# Reading the interface between a minibinder and a sigma factor

The target is a sigma-70 family RNA polymerase sigma factor from an Acidobacteriota bacterium, possibly a single domain of it: MNAVTALADGMLRPLAMTGIRRKETSATGADVAARFDTLYRAQSRRVLQTCRYLLGSPDEAEDAAQEVFLRARQRFEQYDRERPFASWILGVASHHCIDRLRRRGRETRLFGTADIERVAAPAREPDPLTALLARERGRQVREAVAALPVKYRVPLVLAYFHELAYAEIGAILDIEPGHVAVLVFRGRKQLRRMLTAPDRKSQCRAPTHRP

The starting binder has 68 residues: MLSLSERLNMIYSRIIYYLKIEDKYYDEFDDDDDDDDDDFDDEPPSPADIIATYYLKLFFKYFDELEE

This is the structural model for those sequences.
């Protein structure tokens, strides 16, 4: 009797000619896992990019994305199927990144590290200077986002990069949609200052007016 | 035929242009006033702010493509 030995591995060569290989009367854990894997593949890039913008470190973002999908798999049977999966998984990612940032703030605040690994663009760009400038400007935007306070960074990334509605962001962050709008507006004001500050500092700061 | 890098550079220049217009529209000194204010202030965005927001969203999409 090989019922135990036919459990997992490859005992499927014999003609399992029972006509009804299973009653298919009930969903199984395998069916749930297959559905999660399908939904996960569709969103895996968005999860990674959320982690990249929120954490500011490509290596940490990859580790975080892996943890997000493990945690999401554990909670998948609790996922409310009336919500879009993309909104739900980005919520899981946002909360995980917030937890990581809180731990980082307590331990790395003394040194402040926001390294962003540079990923080379494909070498088919015909003008190396143009490609270098685009990468530098993209890095500046990503660094500016990573320098935002977390309370502004998260809603801004969800609204601008993922284009979630403020009501969806509010559900993720447990705040009112009107509050989301304020946080996004404040985050954009700070982002504006970071992206334009060098030109402004030379004009506006109290110059040494001591004659 | 603009390459992806050329499009990003043009979009970035547009972002900076409209952010500087927005800066003059609101306030040049006041970069900390709204810092930790939980007042749910529902201010409508300026026209330049709307345009800068559009270009920022577009920049994020193209830069994500460039990093692929």
């Amino acid at each position: 009797m090989n019922a135990v030995t036919a459990l997992a591995d490859g005992m499927l060569r014999p003609l399992a000619m029972t006509g009804i290989r299973r009653k298919e009367t009930s969903a199984t854990g395998a069916d749930v896992a297959a559905r999660f894997d399908t939904l996960y593949r569709a969103q895996s890039r968005r999860v990674l990019q959320t982690c990249r913008y929120l954490l500011g470190s490509p290596d940490e973002a990859e580790d975080a994305a892996q943890e997000v999908f493990l945690r999401a798999r554990q909670r998948f049977e609790q996922y409310d199927r009336e919500r879009p999966f993309a909104s739900w998984i980005l919520g899981v990612a946002s909360h995980h990144c917030i937890d990581r940032l809180r731990r980082r703030g307590r331990e790395t605040r003394l040194f402040g590290t926001a390294d962003i690994e540079r990923v080379a663009a494909p070498a088919r760009e015909p003008d190396p200077l143009t490609a270098l400038l685009a990468r530098e400007r993209g890095r500046q935007v990503r660094e500016a986002v990573a320098a935002l306070p977390v309370k502004y960074r998260v809603p801004l990334v969800l609204a601008y990069f993922h284009e979630l509605a403020y009501a969806e962001i509010g559900a993720i962050l447990d705040i009112e949609p009107g509050h989301v709008a304020v946080l996004v507006f404040r985050g954009r004001k700070q982002l504006r200052r970071m992206l334009t500050a060098p030109d402004r500092k030379s004009q506006c700061r109290a110059p040494t007016h001591r004659p | 035929m603009l390459s992806l890098s050329e499009r990003l550079n043009m979009i970035y220049s547009r972002i900076i242009y409209y952010l500087k217009i927005e800066d003059k529209y609101y306030d040049e000194f006041d970069d900390d006033d709204d810092d930790d204010d939980d007042d749910f202030d529902d201010e409508p965005p300026s026209p330049a702010d709307i345009i800068a927001t559009y270009y920022l969203k577009l920049f994020f999409k193209y830069f994500d493509e460039l990093e692929e």

The site is largely helical. Binder helix 1 runs past target Thr130, Arg137 and Arg192, while helix 2, beyond an acidic loop, meets target Tyr160, Val141 and Arg45. All structures and binding outcomes here are computed estimates, untested by experiment.

Each step makes substitutions in the template, the best binder so far. They carry forward only when the variant becomes the new template.

## The loop and the helix faces

Binder Asp34, in the loop, has no lasting target contact. Would p.Asp34Asn make a stronger or a weaker candidate? Neither; it is predicted to be equivalent. Asn34 also stays clear of the target, which probably explains why the charge matters little.

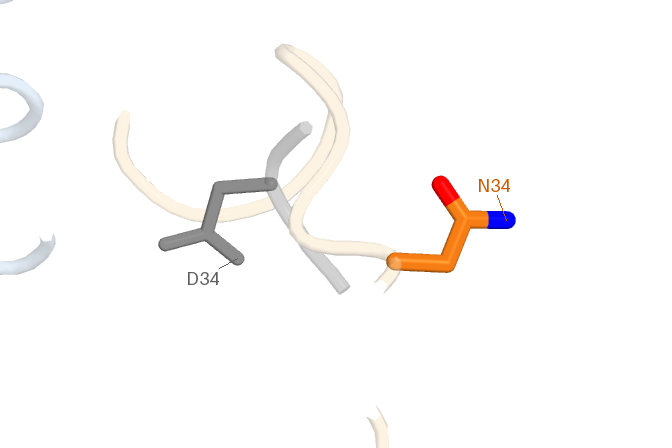
Binder p.Asp34Asn is overlaid with the old side chain gray and the new orange; target residues, blue in close-ups, are too distant to appear. These views use one predicted model apiece and draw its polar contacts as dashes; a bond that most other predictions lack is treated as absent in the text.

Binder Lys57 rests against target Tyr160. Is p.Lys57Glu a good idea or a bad one? A bad idea; predicted binding drops. The variant cannot be placed reliably, so its contacts are unknown. The reversed charge may be repelled by nearby target Glu163.

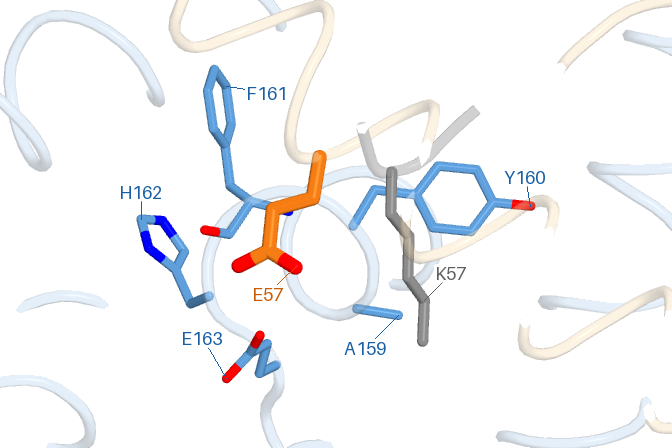
Binder p.Lys57Glu is shown with target Tyr160 and Glu163.

Binder Leu19 lies against target Arg192, Leu195 and Thr196. Binder Lys20 grazes that threonine, while Glu28 and Phe29 have no steady partners. Would combining p.Leu19Gln, p.Lys20Ile, p.Glu28Ile and p.Phe29Tyr improve the template? No, a setback is predicted. No dependable bound arrangement emerges. Losing leucine's nonpolar surface could contribute, but no substitution is isolated.

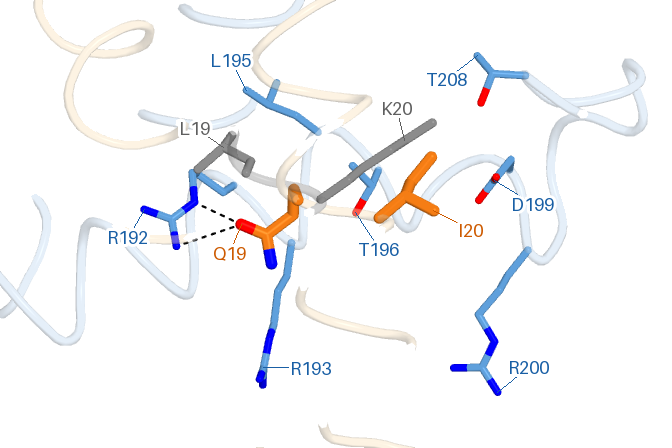
Binder p.Leu19Gln and p.Lys20Ile are shown with target Arg192, Leu195 and Thr196.

Binder Asn9 hydrogen-bonds to target Arg137 and the backbone of Thr130 and Ala134. Binder Asp23 and Glu68 form salt bridges with target Arg192 and Arg45, respectively, while binder Asp36 is free. Is a variant with p.Asn9Leu, p.Asp23Trp, p.Asp36Gly and p.Glu68Trp expected to keep, gain or lose binding? It is expected to lose binding. Leu9 stays in contact without hydrogen bonds, Gly36 remains free, and the tryptophans meet target Arg192 and Arg52. The lost Asn9 network is one plausible cause.

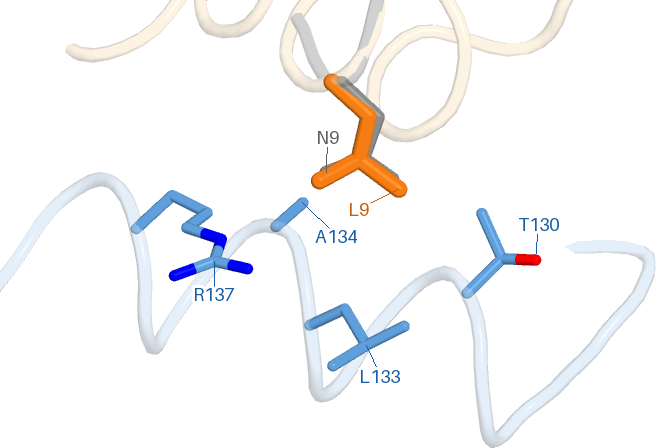
Binder p.Asn9Leu is shown with target Thr130, Ala134 and Arg137.

## Helix 2 and its tail

Binder Leu66 leans on target Arg135. Would p.Leu66Phe make a stronger or a weaker candidate? Far stronger, by prediction, and it becomes the template. Phe66 retains target Arg135 and reaches Ala131, while binder Glu67 gains a hydrogen bond to target Gln49. The broad ring probably covers this helix surface more fully.

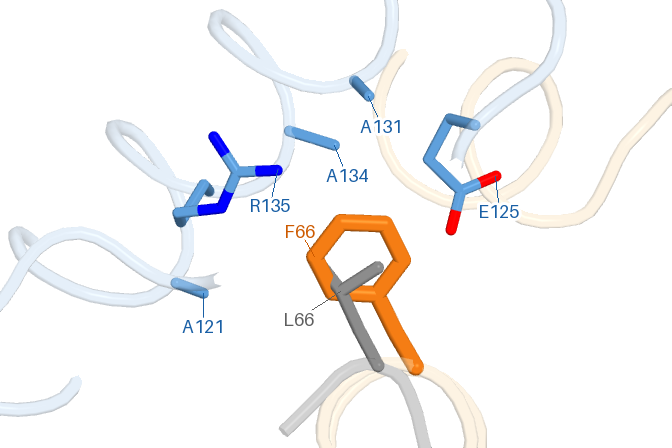
Binder p.Leu66Phe is shown with target Ala131, Ala134 and Arg135.

Binder Phe59 covers target Arg137, Gly138 and Val141. Is p.Phe59Tyr a good idea or a bad one? A bad idea; modelled binding drops sharply. Tyr59 hydrogen-bonds to the backbone of target Gly138 but leaves Arg137, and the binder shifts. Glycine lets a ring approach closely, so an added hydroxyl may not fit without displacing the helix.

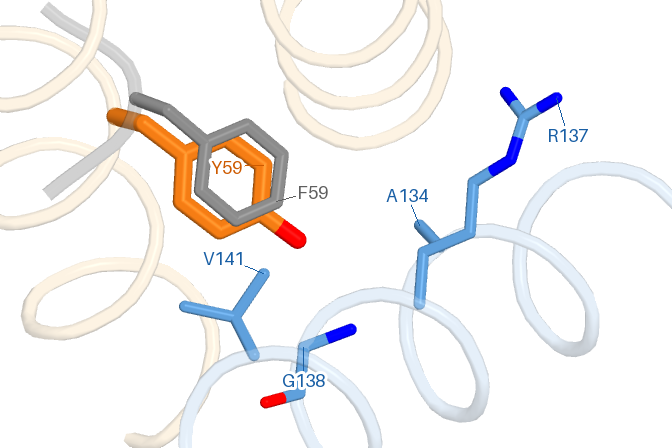
Binder p.Phe59Tyr is shown with target Arg137, Gly138 and Val141.

Binder Thr53 touches and hydrogen-bonds to target Tyr160. Would p.Thr53Leu improve the template? No, a large setback is predicted. Leu53 contacts target Tyr160 and Arg188 without that bond. The binder moves, and its Leu56 and Phe60 lose target Leu191 and Tyr160, respectively. A small polar side chain apparently fits better here.

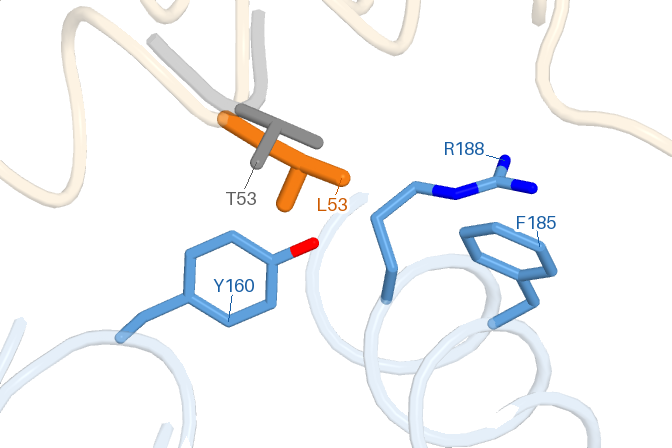
Binder p.Thr53Leu is shown with target Tyr160, Phe185 and Arg188.

In this template, binder Glu68 simply rests against target Arg45. Should p.Glu68Tyr keep, gain or lose binding? It is expected to keep it, and the template stands. Tyr68 meets the same arginine, suggesting that this terminal side chain need not be charged.

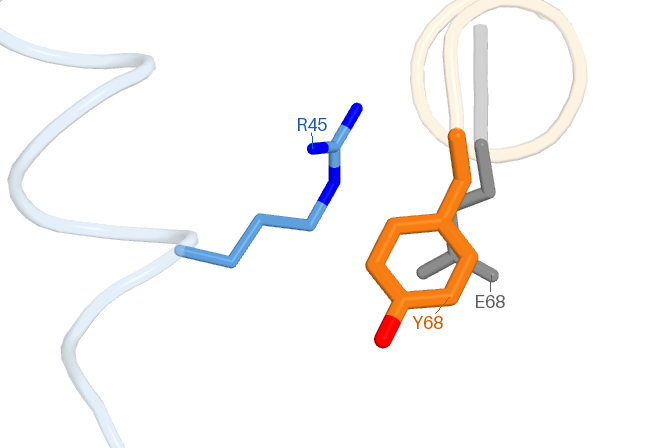
Binder p.Glu68Tyr is shown with target Arg45.

## Helix 1 and the aromatic core

Binder Ser5 contacts target Thr130, and binder Ile16 meets target Leu195. Binder Tyr17 is free, and Asp32 skims target Arg193. Would p.Ser5Ala, p.Ile16Val, p.Tyr17Lys and p.Asp32Asn together make a stronger or a weaker candidate? Weaker, the prediction says. Ala5 keeps its partner, Lys17 and Asn32 have no steady ones, and Val16 only brushes target Leu195 and Thr196. The shorter valine may loosen packing, though its effect is not isolated.

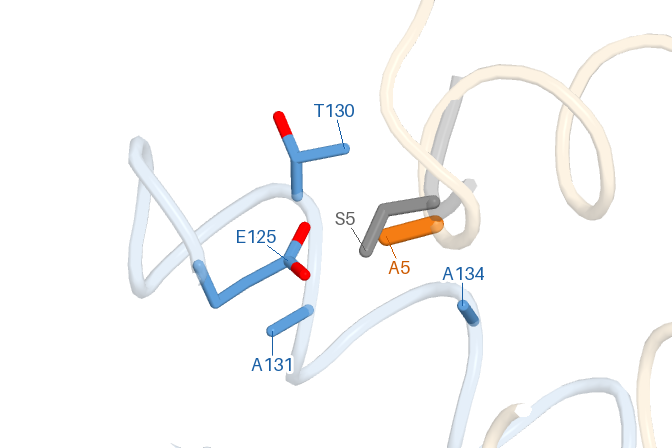
Binder p.Ser5Ala is shown with target Glu125, Thr130 and Ala131.

Binder Phe59 still spans target Arg137, Gly138 and Val141. Is p.Phe59Met a good idea or a bad one? A bad idea; computed binding falls steeply. Met59 misses target Gly138, and the binder changes position. Taken with the tyrosine result, this suggests a need for a flat ring without a polar tip.

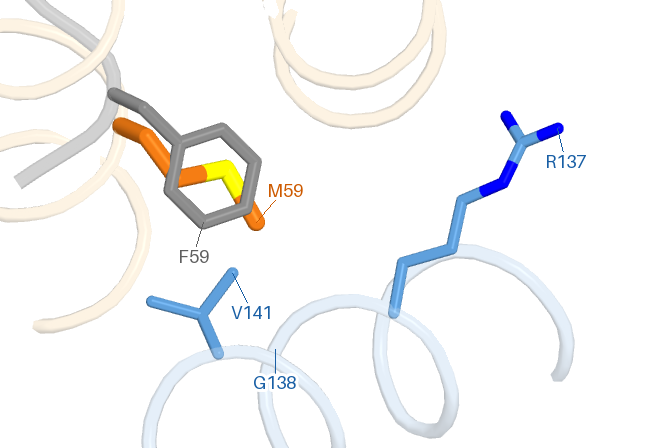
Binder p.Phe59Met is shown with target Arg137, Gly138 and Val141.

Binder Tyr12 contacts target Arg137 and Val141 and hydrogen-bonds to Gln140, while binder Asp23 pairs with target Arg192. Binder Phe60 nestles among target Tyr53, Val141, Val145, Tyr160 and Phe161, and binder Phe66 covers target Ala131 and Arg135. Would combining p.Tyr12Trp, p.Asp23Glu, p.Phe60Ile and p.Phe66Trp improve the template? No, a major setback is predicted. The binder shifts, Trp12 lacks the hydrogen bond, Glu23 lacks the salt bridge, and Ile60 misses target Val145 and Tyr160, although binder Trp66 reaches more surface. An underfilled pocket is one possible cause.

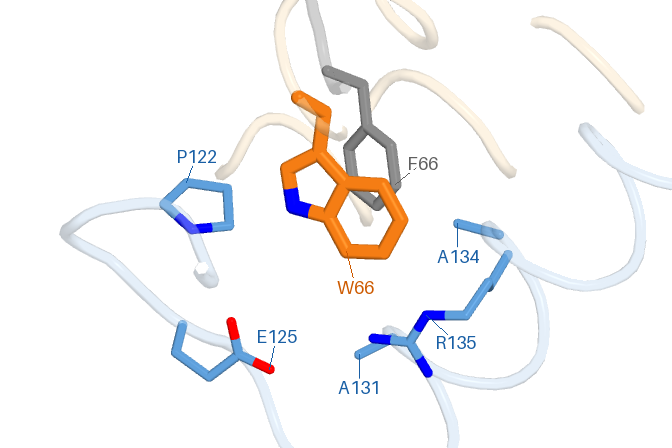
Binder p.Phe66Trp is shown with target Pro122, Ala131, Ala134 and Arg135.

Binder Ser3 is free, and Glu6 grazes target Thr130. Binder Asp23 pairs with target Arg192, and binder Glu68 touches target Arg45. Should p.Ser3Thr, p.Glu6Gln, p.Asp23Ser and p.Glu68Gln together keep, gain or lose binding? They are expected to gain binding, and all enter the template. Thr3 stays free, both glutamines brush the former partners, and Ser23 rests against target Arg192. Binder Glu22 gains a salt bridge to target Arg188, but this also appears in unsuccessful variants, so the contacts do not clearly explain the gain.

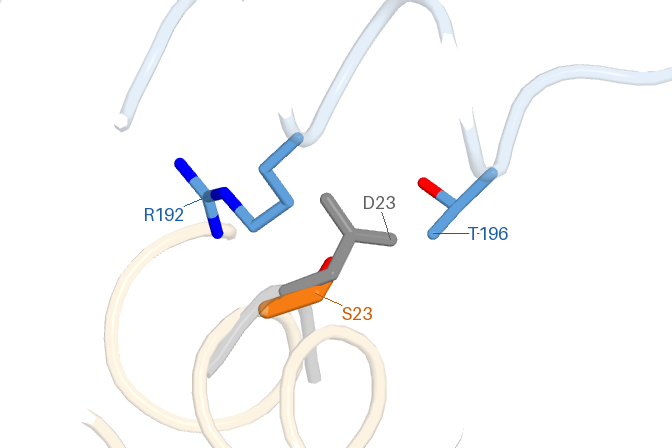
Binder p.Asp23Ser is shown with target Arg192 and Thr196.

## Polar contacts and the Phe60 pocket

Binder Asn9 hydrogen-bonds to target Thr130, Ala134 and Arg137, and binder Asp27 skims target Arg192. Binder Asp49 pairs with target Arg188, while binder Lys57 lies along target Tyr160 and Glu163. Would p.Asn9Asp, p.Asp27Glu, p.Asp49Asn and p.Lys57Pro together make a stronger or a weaker candidate? Far weaker, by prediction. Its placement is too uncertain to assign contacts. Proline may distort helix 2, Asn49 cannot form a salt bridge, and Asp9 lacks asparagine's side-chain hydrogen-bond donor; any could contribute.

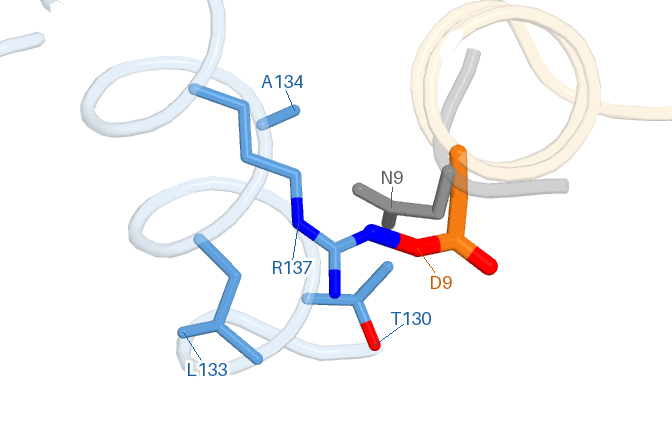
Binder p.Asn9Asp is shown with target Thr130, Ala134 and Arg137.

Binder Phe60 occupies the pocket of target Tyr53, Val141, Val145, Tyr160 and Phe161. Is p.Phe60Tyr a good idea or a bad one? A bad idea; predicted binding drops. Tyr60 touches target Gln49, Tyr53 and Phe161 but loses both valines and Tyr160. Its hydroxyl probably steers the ring away from the nonpolar interior.

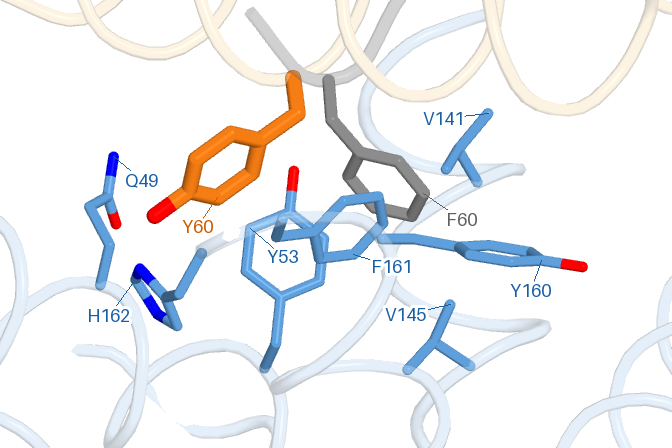
Binder p.Phe60Tyr is shown with target Gln49, Tyr53, Val141 and Phe161.

Binder Asp33 brushes target Lys189, and binder Asp39 skims target Val182 and Arg186. Binder Asp64 bonds with target Arg45 and Gln49 and touches Phe161, while binder Glu67 bonds with target Gln49, Arg52 and Arg142. Would combining p.Asp33Pro, p.Asp39Glu, p.Asp64Glu and p.Glu67Leu improve the template? No, a setback is predicted. Pro33 meets target Arg193, and binder Glu39 remains peripheral. Glu64 keeps the salt bridge but loses a backbone hydrogen bond, and Leu67 trades its polar interactions for contact with target Val119. Poorer pairing with this arginine-rich patch may be responsible.

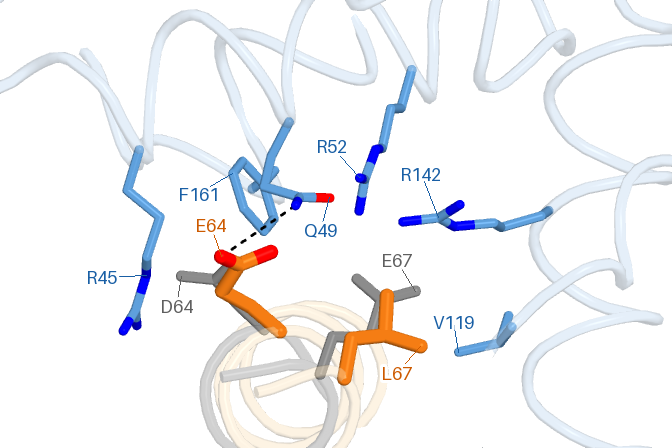
Binder p.Asp64Glu and p.Glu67Leu are shown with target Arg45, Gln49, Arg52 and Arg142.

## The whole interface

The best design, predicted to bind far better than the start, carries p.Ser3Thr, p.Glu6Gln, p.Asp23Ser, p.Leu66Phe and p.Glu68Gln: MLTLSQRLNMIYSRIIYYLKIESKYYDEFDDDDDDDDDDFDDEPPSPADIIATYYLKLFFKYFDEFEQ

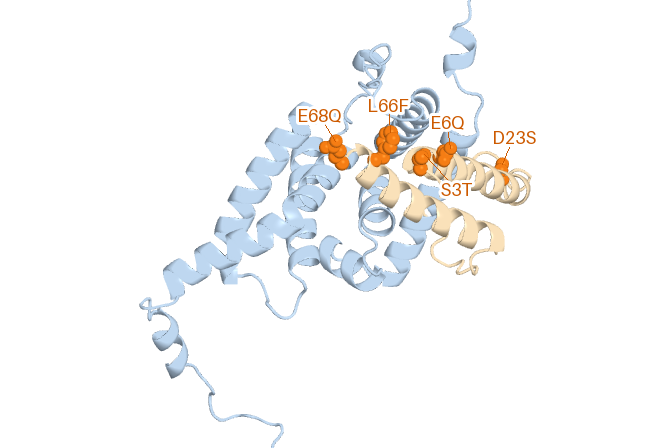
The complex shows the target in pale blue and the binder in pale orange, with substituted side chains as orange spheres.

The predictions favor phenylalanine at binder positions 59, 60 and 66: over target Gly138, inside the pocket lined by Val145 and Phe161, and against Arg135. Beside target Tyr160, they favor a small hydrogen-bonding residue at binder position 53 and lysine over glutamate at 57.

Grouped substitutions give less certain support for keeping the binder's hydrogen-bonding Asn9 and Tyr12, nonpolar Ile16 and Leu19, and acidic Asp49, Asp64 and Glu67 opposite target arginines. Binder positions 34 and 68 appear tolerant. The predictions argue against a ring hydroxyl at 59 or 60, a flexible chain at 59, and nonpolar bulk at 53.